Interviewer: The target is NrdH-redoxin from Actinomycetes: MTLIRKPGCHLCDDAGAVVERVCAEVGAAWEERDITQDEELHRTYWEQIPVVLVDGVQHTFWRVDPDRLRRALTG

The starting antibody Fv, numbered sequentially along each chain, is: VH: EVKLHQSGAELVNPGASVKISCKAPGYLFTTSQTEWVKQRPGHGLEWIGEIYPQDGDTNYNEKFKDKATFTADTSSNTAYMQLSSLTSDDSAVYYCAKLQPIYWGQGTTVTVSS VL: DIELTQSPSSMYASLGERVTITCKASQDAYYLFNWFQQKPGKSPKTLIYHADKLADGVPSRFSGSGSGQDYSLIISSLEFEDMGIYYCLQFYSIPETFGGGTKLELK

A model of the two together, with the target as the first chain:
Amino acid sequence: MTLIRKPGCHLCDDAGAVVERVCAEVGAAWEERDITQDEELHRTYWEQIPVVLVDGVQHTFWRVDPDRLRRALTG
Amino acid sequence: EVKLHQSGAELVNPGASVKISCKAPGYLFTTSQTEWVKQRPGHGLEWIGEIYPQDGDTNYNEKFKDKATFTADTSSNTAYMQLSSLTSDDSAVYYCAKLQPIYWGQGTTVTVSS
Amino acid sequence: DIELTQSPSSMYASLGERVTITCKASQDAYYLFNWFQQKPGKSPKTLIYHADKLADGVPSRFSGSGSGQDYSLIISSLEFEDMGIYYCLQFYSIPETFGGGTKLELK
């Protein structure tokens, strides 16, 4: 699972807290990607951050529902 | 230009059900939620809820959870809202919308006859 | 739930006048906050997205500002075509909620 974010983003902090908790509960690995460090990520996602990818496929953006994420990671 | 196309106006009897469609271009349909909104004359706007067309998951406003049911058909790029057990309070204009990218449907007027 | 208190509920303004419409959120909505216009018999048209970004095709006399709980829509110089009803929307928290609307009429 990948969380696409930037520094200083309150919505990204909120999304990160949900992602961390859910991934810990189900035993899923996850990583962060910073759009300020990659021009292609910035061009693709800058209006939608935070973005959650599950197995490289966009799962959600802006808001992360913990139950929906849990279903995507276990289903 | 209208990017989200809704089904036409409905005149229905009390107690009936109605199903409203919202068709999007394929590149829009699965990449973002489809929102549903109610507008009554003299009242503001109310968010009914949303559907994630990719997996069919939904969020309902609690006020509408026993009134509205959302479905999505990815093969036709069409979202649906069914309204059940219609009363005069359900007479309204209903919109579908997307918040990313930002589009509104043209609206569907539902009139529940007395 | 995040309640949006929109002010004023209606107003009259003259052509060329600077118009400010405000919306106060009961909790932080951050940048997940839009403004849109609705003319009689028409579907809504989004003017400002993400609190302060001008939507495509919207005249530059429209602007948005705000953070946290206080948001404003500004029309720098009112034009005849700007009459209608204006709404704010937060979509940070479910349920998504709208302001009560501001009916803008020409004096």

Where does it sit?

Designer: The structures and binding outcomes here are all computational estimates, and none has been measured. I mark antibody residues VH or VL; residues without a chain label are the target's. The Fv covers F61, at the end of a strand, and the loop residues W62 and R63. VL also reaches the helical residues H10, L11, D14 and E47, while CDR-H2 faces R68 and R71 on another helix.

Interviewer: The first trial makes VH S32→P, VH L99→N and VL Y30→S. What happens?

Designer: Affinity is expected to fall. The original residues lie against F61, W62 and H10, respectively. Asparagine and serine offer less nonpolar surface to those rings, and proline constrains CDR-H1. The variant has no reliable pose, so these are only possible reasons.

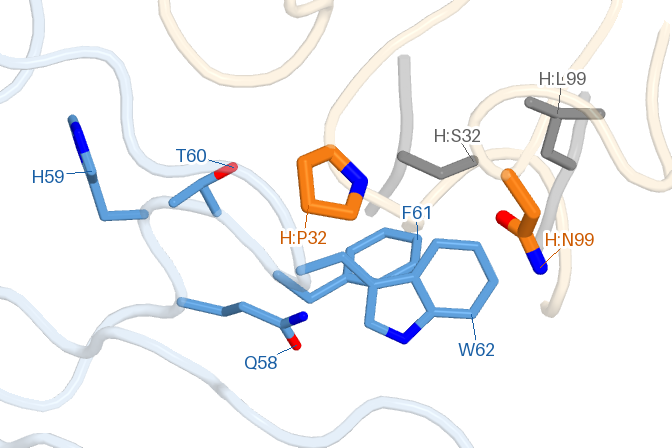
VH S32→P and L99→N near target F61 and W62, with old side chains gray, new ones orange and target residues blue. Throughout, dashed lines are the polar contacts of just the one model drawn; only those that persist from model to model count as bonds in the text.

Interviewer: What about VH E50→W, VL Y30→F and VL Y31→F?

Designer: That set is expected to reduce affinity. Tryptophan cannot keep the salt bridge from VH E50 to R63. Both VL tyrosines lose their hydroxyls, and VL Y31 had a hydrogen bond to the I49 backbone. The new placement is too uncertain to show which change matters.

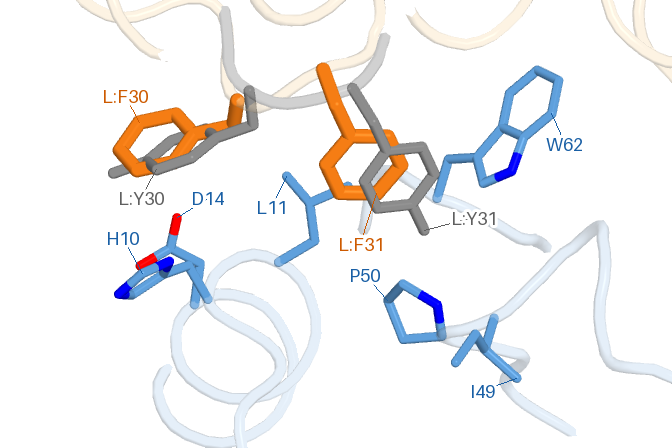
VL Y31→F and Y30→F, laid onto the earlier pose, near target H10, L11 and I49.

Interviewer: And VH S32→V and VH N59→K, with VL Y31→F?

Designer: Lower affinity is again expected, with no dependable pose. Valine adds branching beside F61, and lysine might reach D65, which VH N59 only grazes. The VL Y31 hydroxyl is missing again, but its effect is not isolated.

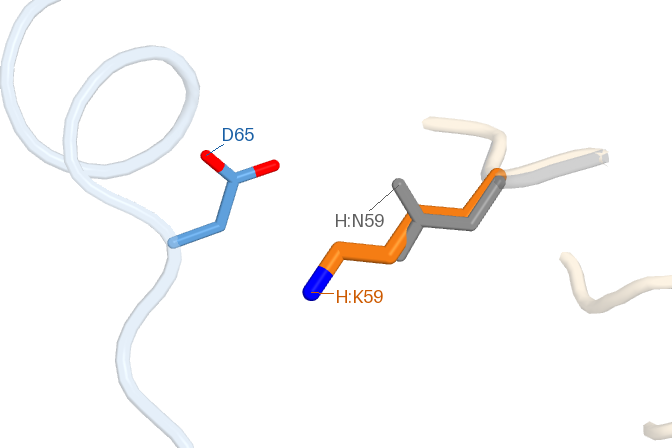
VH N59→K, laid onto the earlier pose, beside target D65.

Interviewer: Next come VH Q33→F, VH Q100→H, VL H50→W and VL E96→V.

Designer: Together they are expected to reduce affinity. Valine removes the salt bridge from VL E96 to R63. The other three bring new or larger rings around F61 and W62, where they could crowd. With the pose unresolved, both explanations are inferences.

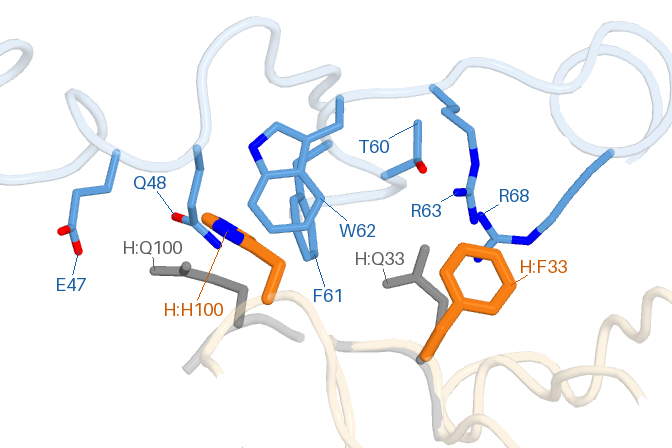
VH Q100→H and Q33→F, laid onto the earlier pose, near target Q48, F61, W62 and R63.

Interviewer: How do VL Y30→F and VL Y31→R fare?

Designer: The expectation is reduced affinity. These CDR-L1 tyrosines rest on H10 and L11, and arginine puts a charge where a ring met leucine. That may be a poor match, though no trustworthy pose emerges to check it.

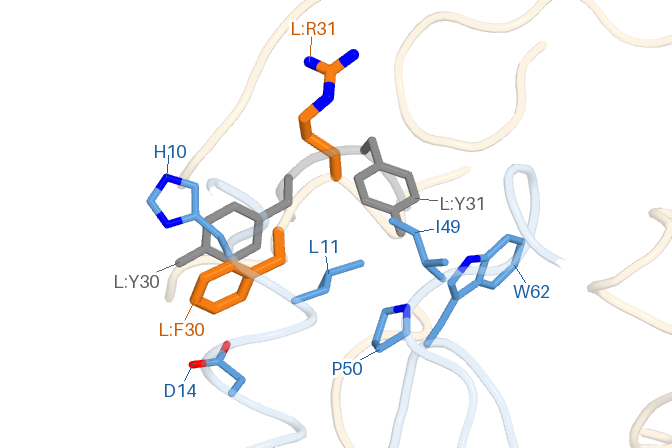
VL Y30→F and Y31→R near target H10, L11 and I49.

Interviewer: What of VH Y52→F with VL Y92→N?

Designer: This pair is expected to lower affinity, and its placement is uncertain. Phenylalanine retains the ring that lay against R68. Asparagine is shorter than VL Y92, and may struggle both to cover L11 and to hydrogen-bond with D14.

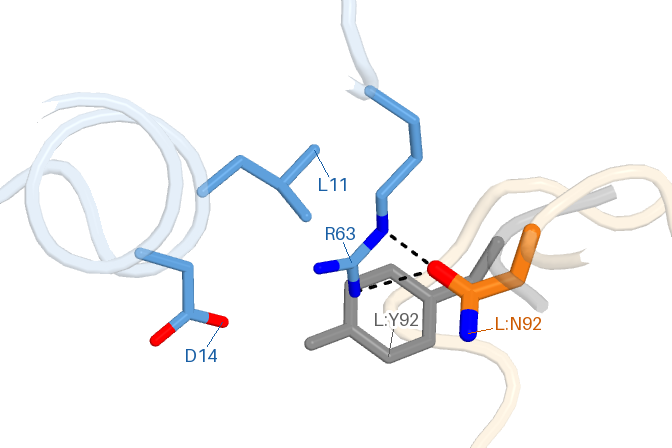
VL Y92→N near target L11, D14 and R63.

Interviewer: Then VH D57→Y and VL Y92→R?

Designer: They are expected to enhance affinity greatly, and this becomes the running best. VH D57 formed salt bridges with R68 and R71; tyrosine instead lies against both, and D67 too. A broad ring plausibly suits the long arginine side chains. VL R92 gives up L11 but forms a salt bridge with D14.

The pose also shifts. VH Y52 gains a hydrogen bond to R63 and VH Q54 one to the Q58 backbone, while some packing on H10, Q48 and W62 goes. Neither substitution can take sole credit.

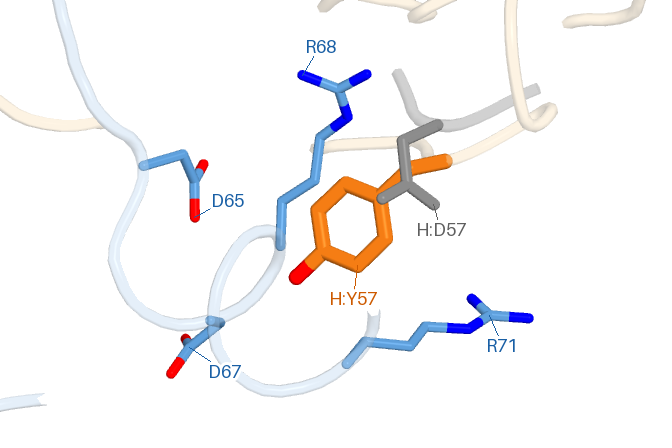
VH D57→Y among target D65, D67, R68 and R71.

Interviewer: On that design, what do VH S32→Y, VH Q100→Y, VL A29→V and VL R92→Y do?

Designer: Affinity is expected to rise, so all four carry forward. VH Y32 keeps the F61 contact and adds packing and a hydrogen bond with Q48. VH Y100 still covers F61 and W62, gives up a bond to the F61 backbone, and reaches Q48 and E47, hydrogen-bonding to the latter. Tyrosine seems suited to an aromatic patch with a polar rim.

Restored VL Y92 regains L11 and hydrogen-bonds to D14, so the salt bridge there appears dispensable. VL position 29 has no steady contact before or after.

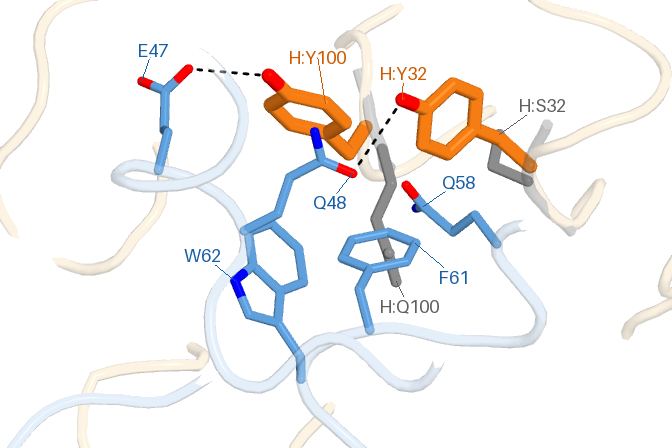
VH Q100→Y and S32→Y, with the old binder laid onto the new pose, near target E47, Q48, F61 and W62.

Interviewer: Now take VH Y32→R, VH Y52→V, VH Y57→H and VH L99→Y.

Designer: A large drop in affinity is expected. VH R32 keeps F61 but loses Q48. VH V52 still touches R68, while VH H57 bonds to D65 and loses R71. VH Y99 finds no steady partner, where leucine had brushed W62. The pose moves, shedding contacts with Q58 and E47, so the cost may be spread widely.

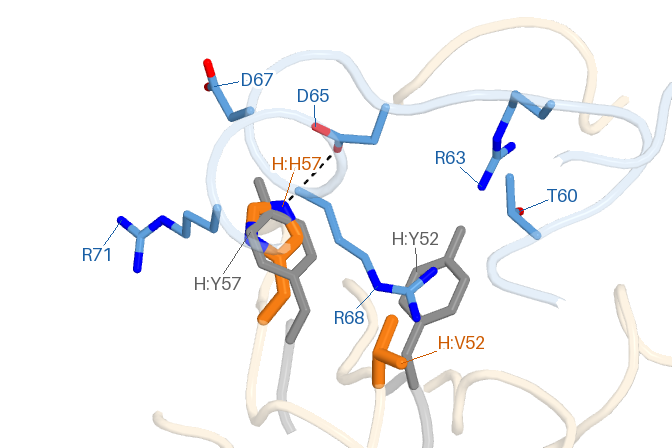
VH Y57→H and Y52→V near target D65, R68 and R71.

Interviewer: What about VH Y32→T, VH Y57→K, VL Y30→H and VL Y92→G?

Designer: These are expected to reduce affinity sharply. They replace tyrosines that contact Q48 and F61, the arginine pair, H10 and L11. Lysine could also be repelled by R68 and R71, and glycine leaves no side chain for D14. No credible pose is available to confirm this.

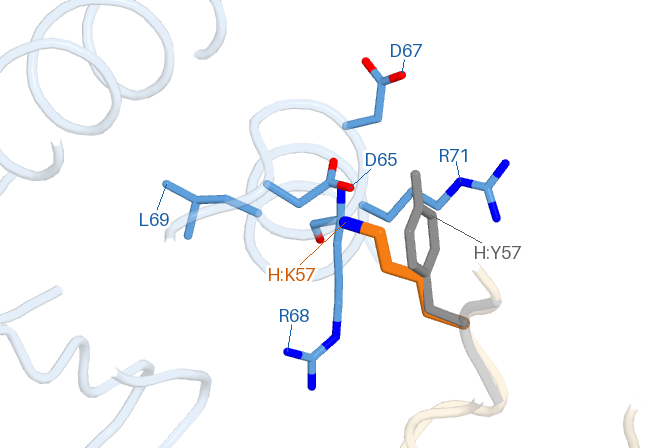
VH Y57→K, laid onto the earlier pose, among target D65, R68 and R71.

Interviewer: And VH Y57→H with VL F91→I?

Designer: Expected affinity falls below the running best. Histidine hydrogen-bonds to D65 and R71 but no longer packs against R71. VL I91 keeps both the W62 contact and the backbone bond to R63. Elsewhere, packing on Q48 and Q58 is lost. The added hydrogen bonds apparently do not make up for the lost packing.

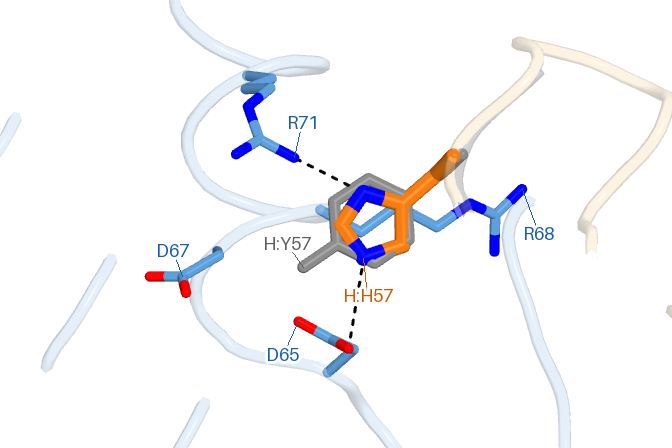
VH Y57→H beside target D65, R68 and R71.

Interviewer: Next are VH Q54→R, VH P101→L and VL K53→R.

Designer: These are expected to enhance affinity, and they join the running best. VH R54 trades a bond to the Q58 backbone for packing on V57. VL position 53 moves from W46 to E47, where arginine packs and bonds to the backbone, plausibly a good match for an acidic spot.

VH position 101 has no steady contact either way, though removing proline may relax CDR-H3. Neighboring VH Y100 gives up packing on E47 and Q48 and bonds to the backbone of F61 and R63. The contributions cannot be separated.

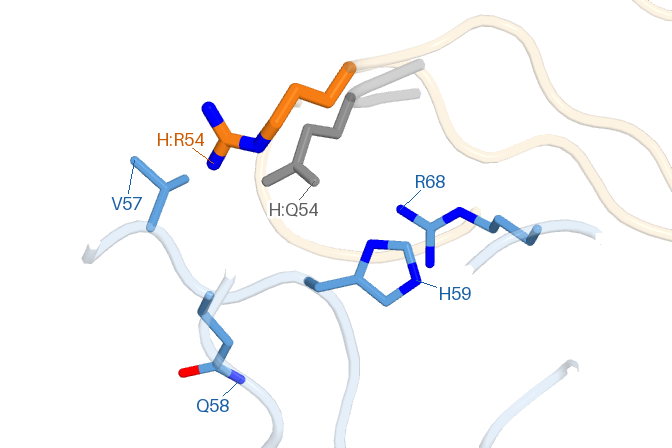
VH Q54→R near target V57, Q58 and H59.

Interviewer: What follows from VH L99→W and VL F91→L?

Designer: Higher affinity is expected, and both are kept. VH L99 touched only F61, whereas tryptophan spans E47, Q48, F61 and W62. VL L91 loses W62 but retains the backbone bond to R63, and VH Y57 gains a bond to D65. The indole's coverage is a plausible source of the gain. Size alone may not explain it, since tyrosine at VH 99 found no steady contact, albeit in a different setting.

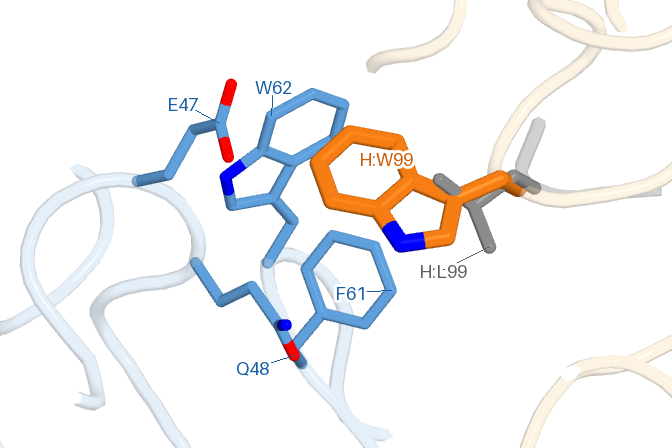
VH L99→W beside target E47, Q48, F61 and W62.

Interviewer: How about VH Y32→F, VH E50→D, VH Y100→E and VL Y30→I?

Designer: Affinity is expected to drop steeply, with no reliable pose. Glutamate replaces the ring that covered F61, W62 and R63. Phenylalanine cannot hydrogen-bond to Q48, the shorter aspartate may fall short of R63, and isoleucine removes the ring beside H10. Any of these could contribute.

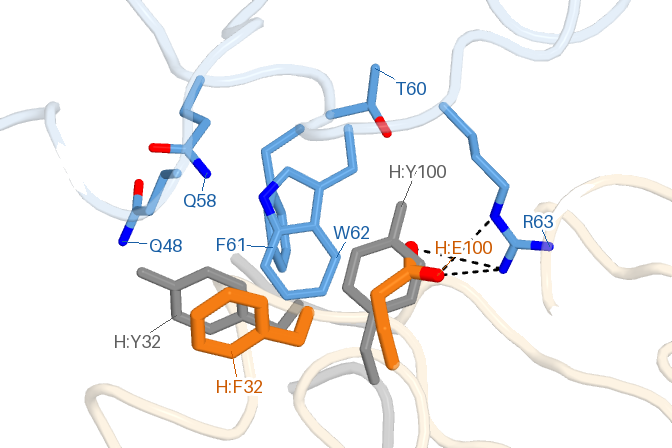
VH Y100→E and Y32→F near target Q48, F61, W62 and R63.

Interviewer: Consider VH Y32→S, VH Y57→D, VL L91→A and VL I94→L.

Designer: The combination is expected to reduce affinity. VH S32 keeps F61 but loses Q48. VH D57 forms a salt bridge with R71 and touches R68, yet loses D65 and D67. VL A91 no longer makes the backbone bond to R63, although VL L94 packs more closely on that residue. This fits the idea that coverage at VH 57 is worth more than charge pairing, without isolating it.

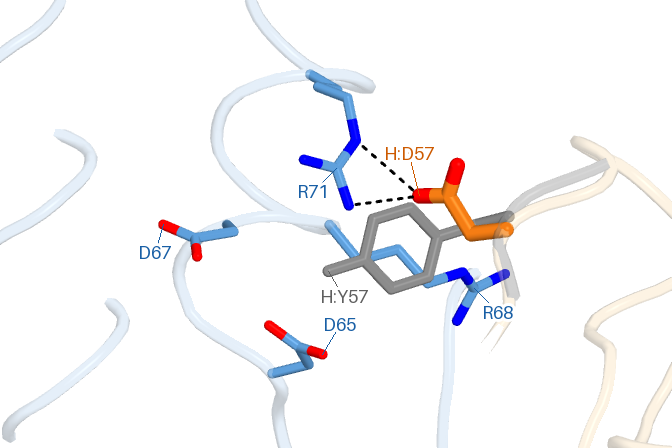
VH Y57→D among target D65, D67, R68 and R71.

Interviewer: And VH Y32→L with VH Y52→E?

Designer: Here the expected effect is lower affinity. Leucine stays on F61 without the Q48 hydrogen bond. VH E52 keeps contact with R68 and adds a salt bridge. However, VH R54 leaves V57 for the backbone of Q58 and H59, bringing its positive charge near R68. That repulsion and the lost contacts may outweigh the new bonds.

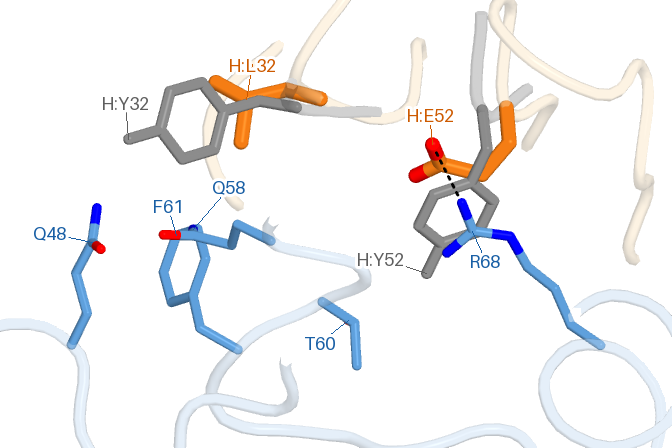
VH Y32→L and Y52→E near target Q48, F61 and R68.

Interviewer: What happens with VH D55→F and VL I94→F?

Designer: A large reduction in affinity is expected. VH D55 had a salt bridge with R68, while phenylalanine only skims R71 and A72. VL F94 packs on R63, but VH R54 loses V57. Losing the charge pair with little in return is a plausible cause, though crowding at R63 cannot be excluded.

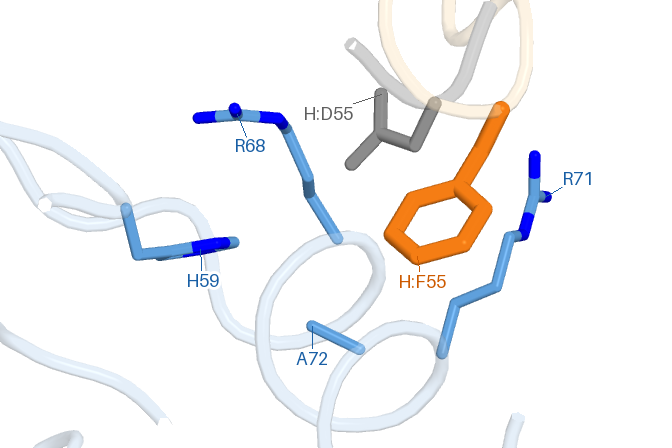
VH D55→F near target R68, R71 and A72.

Interviewer: Which design is best overall?

Designer: The one completed by VH L99→W and VL F91→L. It also carries VH S32→Y, Q54→R, D57→Y, Q100→Y and P101→L, plus VL A29→V and K53→R. Its modelled interface is confident, and its affinity is expected to be far above the starting design's.

Its sequences are: VH: EVKLHQSGAELVNPGASVKISCKAPGYLFTTYQTEWVKQRPGHGLEWIGEIYPRDGYTNYNEKFKDKATFTADTSSNTAYMQLSSLTSDDSAVYYCAKWYLIYWGQGTTVTVSS VL: DIELTQSPSSMYASLGERVTITCKASQDVYYLFNWFQQKPGKSPKTLIYHADRLADGVPSRFSGSGSGQDYSLIISSLEFEDMGIYYCLQLYSIPETFGGGTKLELK

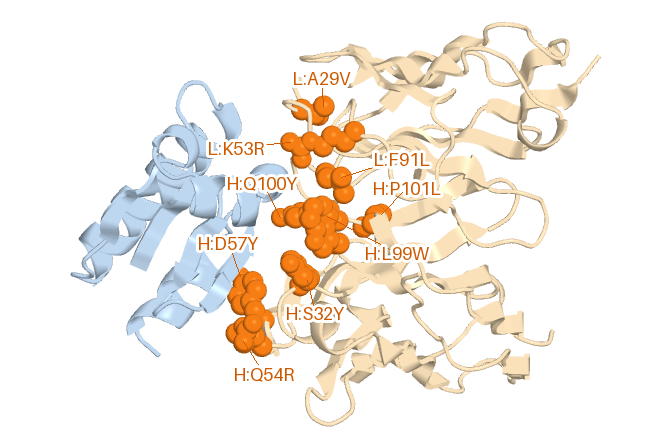
The whole final complex, with the target pale blue, the binder pale orange and side chains that differ from the start as orange spheres.

Interviewer: So what does this target want from a binder?

Designer: The predictions favor large aromatics over F61 and W62: tryptophan at VH 99, tyrosine at VH 100, and tyrosine at VH 32, which also bonds to Q48. Along the R68 helix, they favor tyrosines at VH 52 and 57 beside an aspartate at VH 55. R63 pairs with glutamates at VH 50 and VL 96. At the edges, VL Y30 and Y92 meet H10, L11 and D14, VL Y49 and R53 meet E47, and VH R54 meets V57.

The predictions argue against exchanging those tyrosines for small or charged residues, disturbing the acids at R63, or replacing VH D55 with a hydrophobic ring. Because substitutions always come in groups, each single-position preference remains an inference.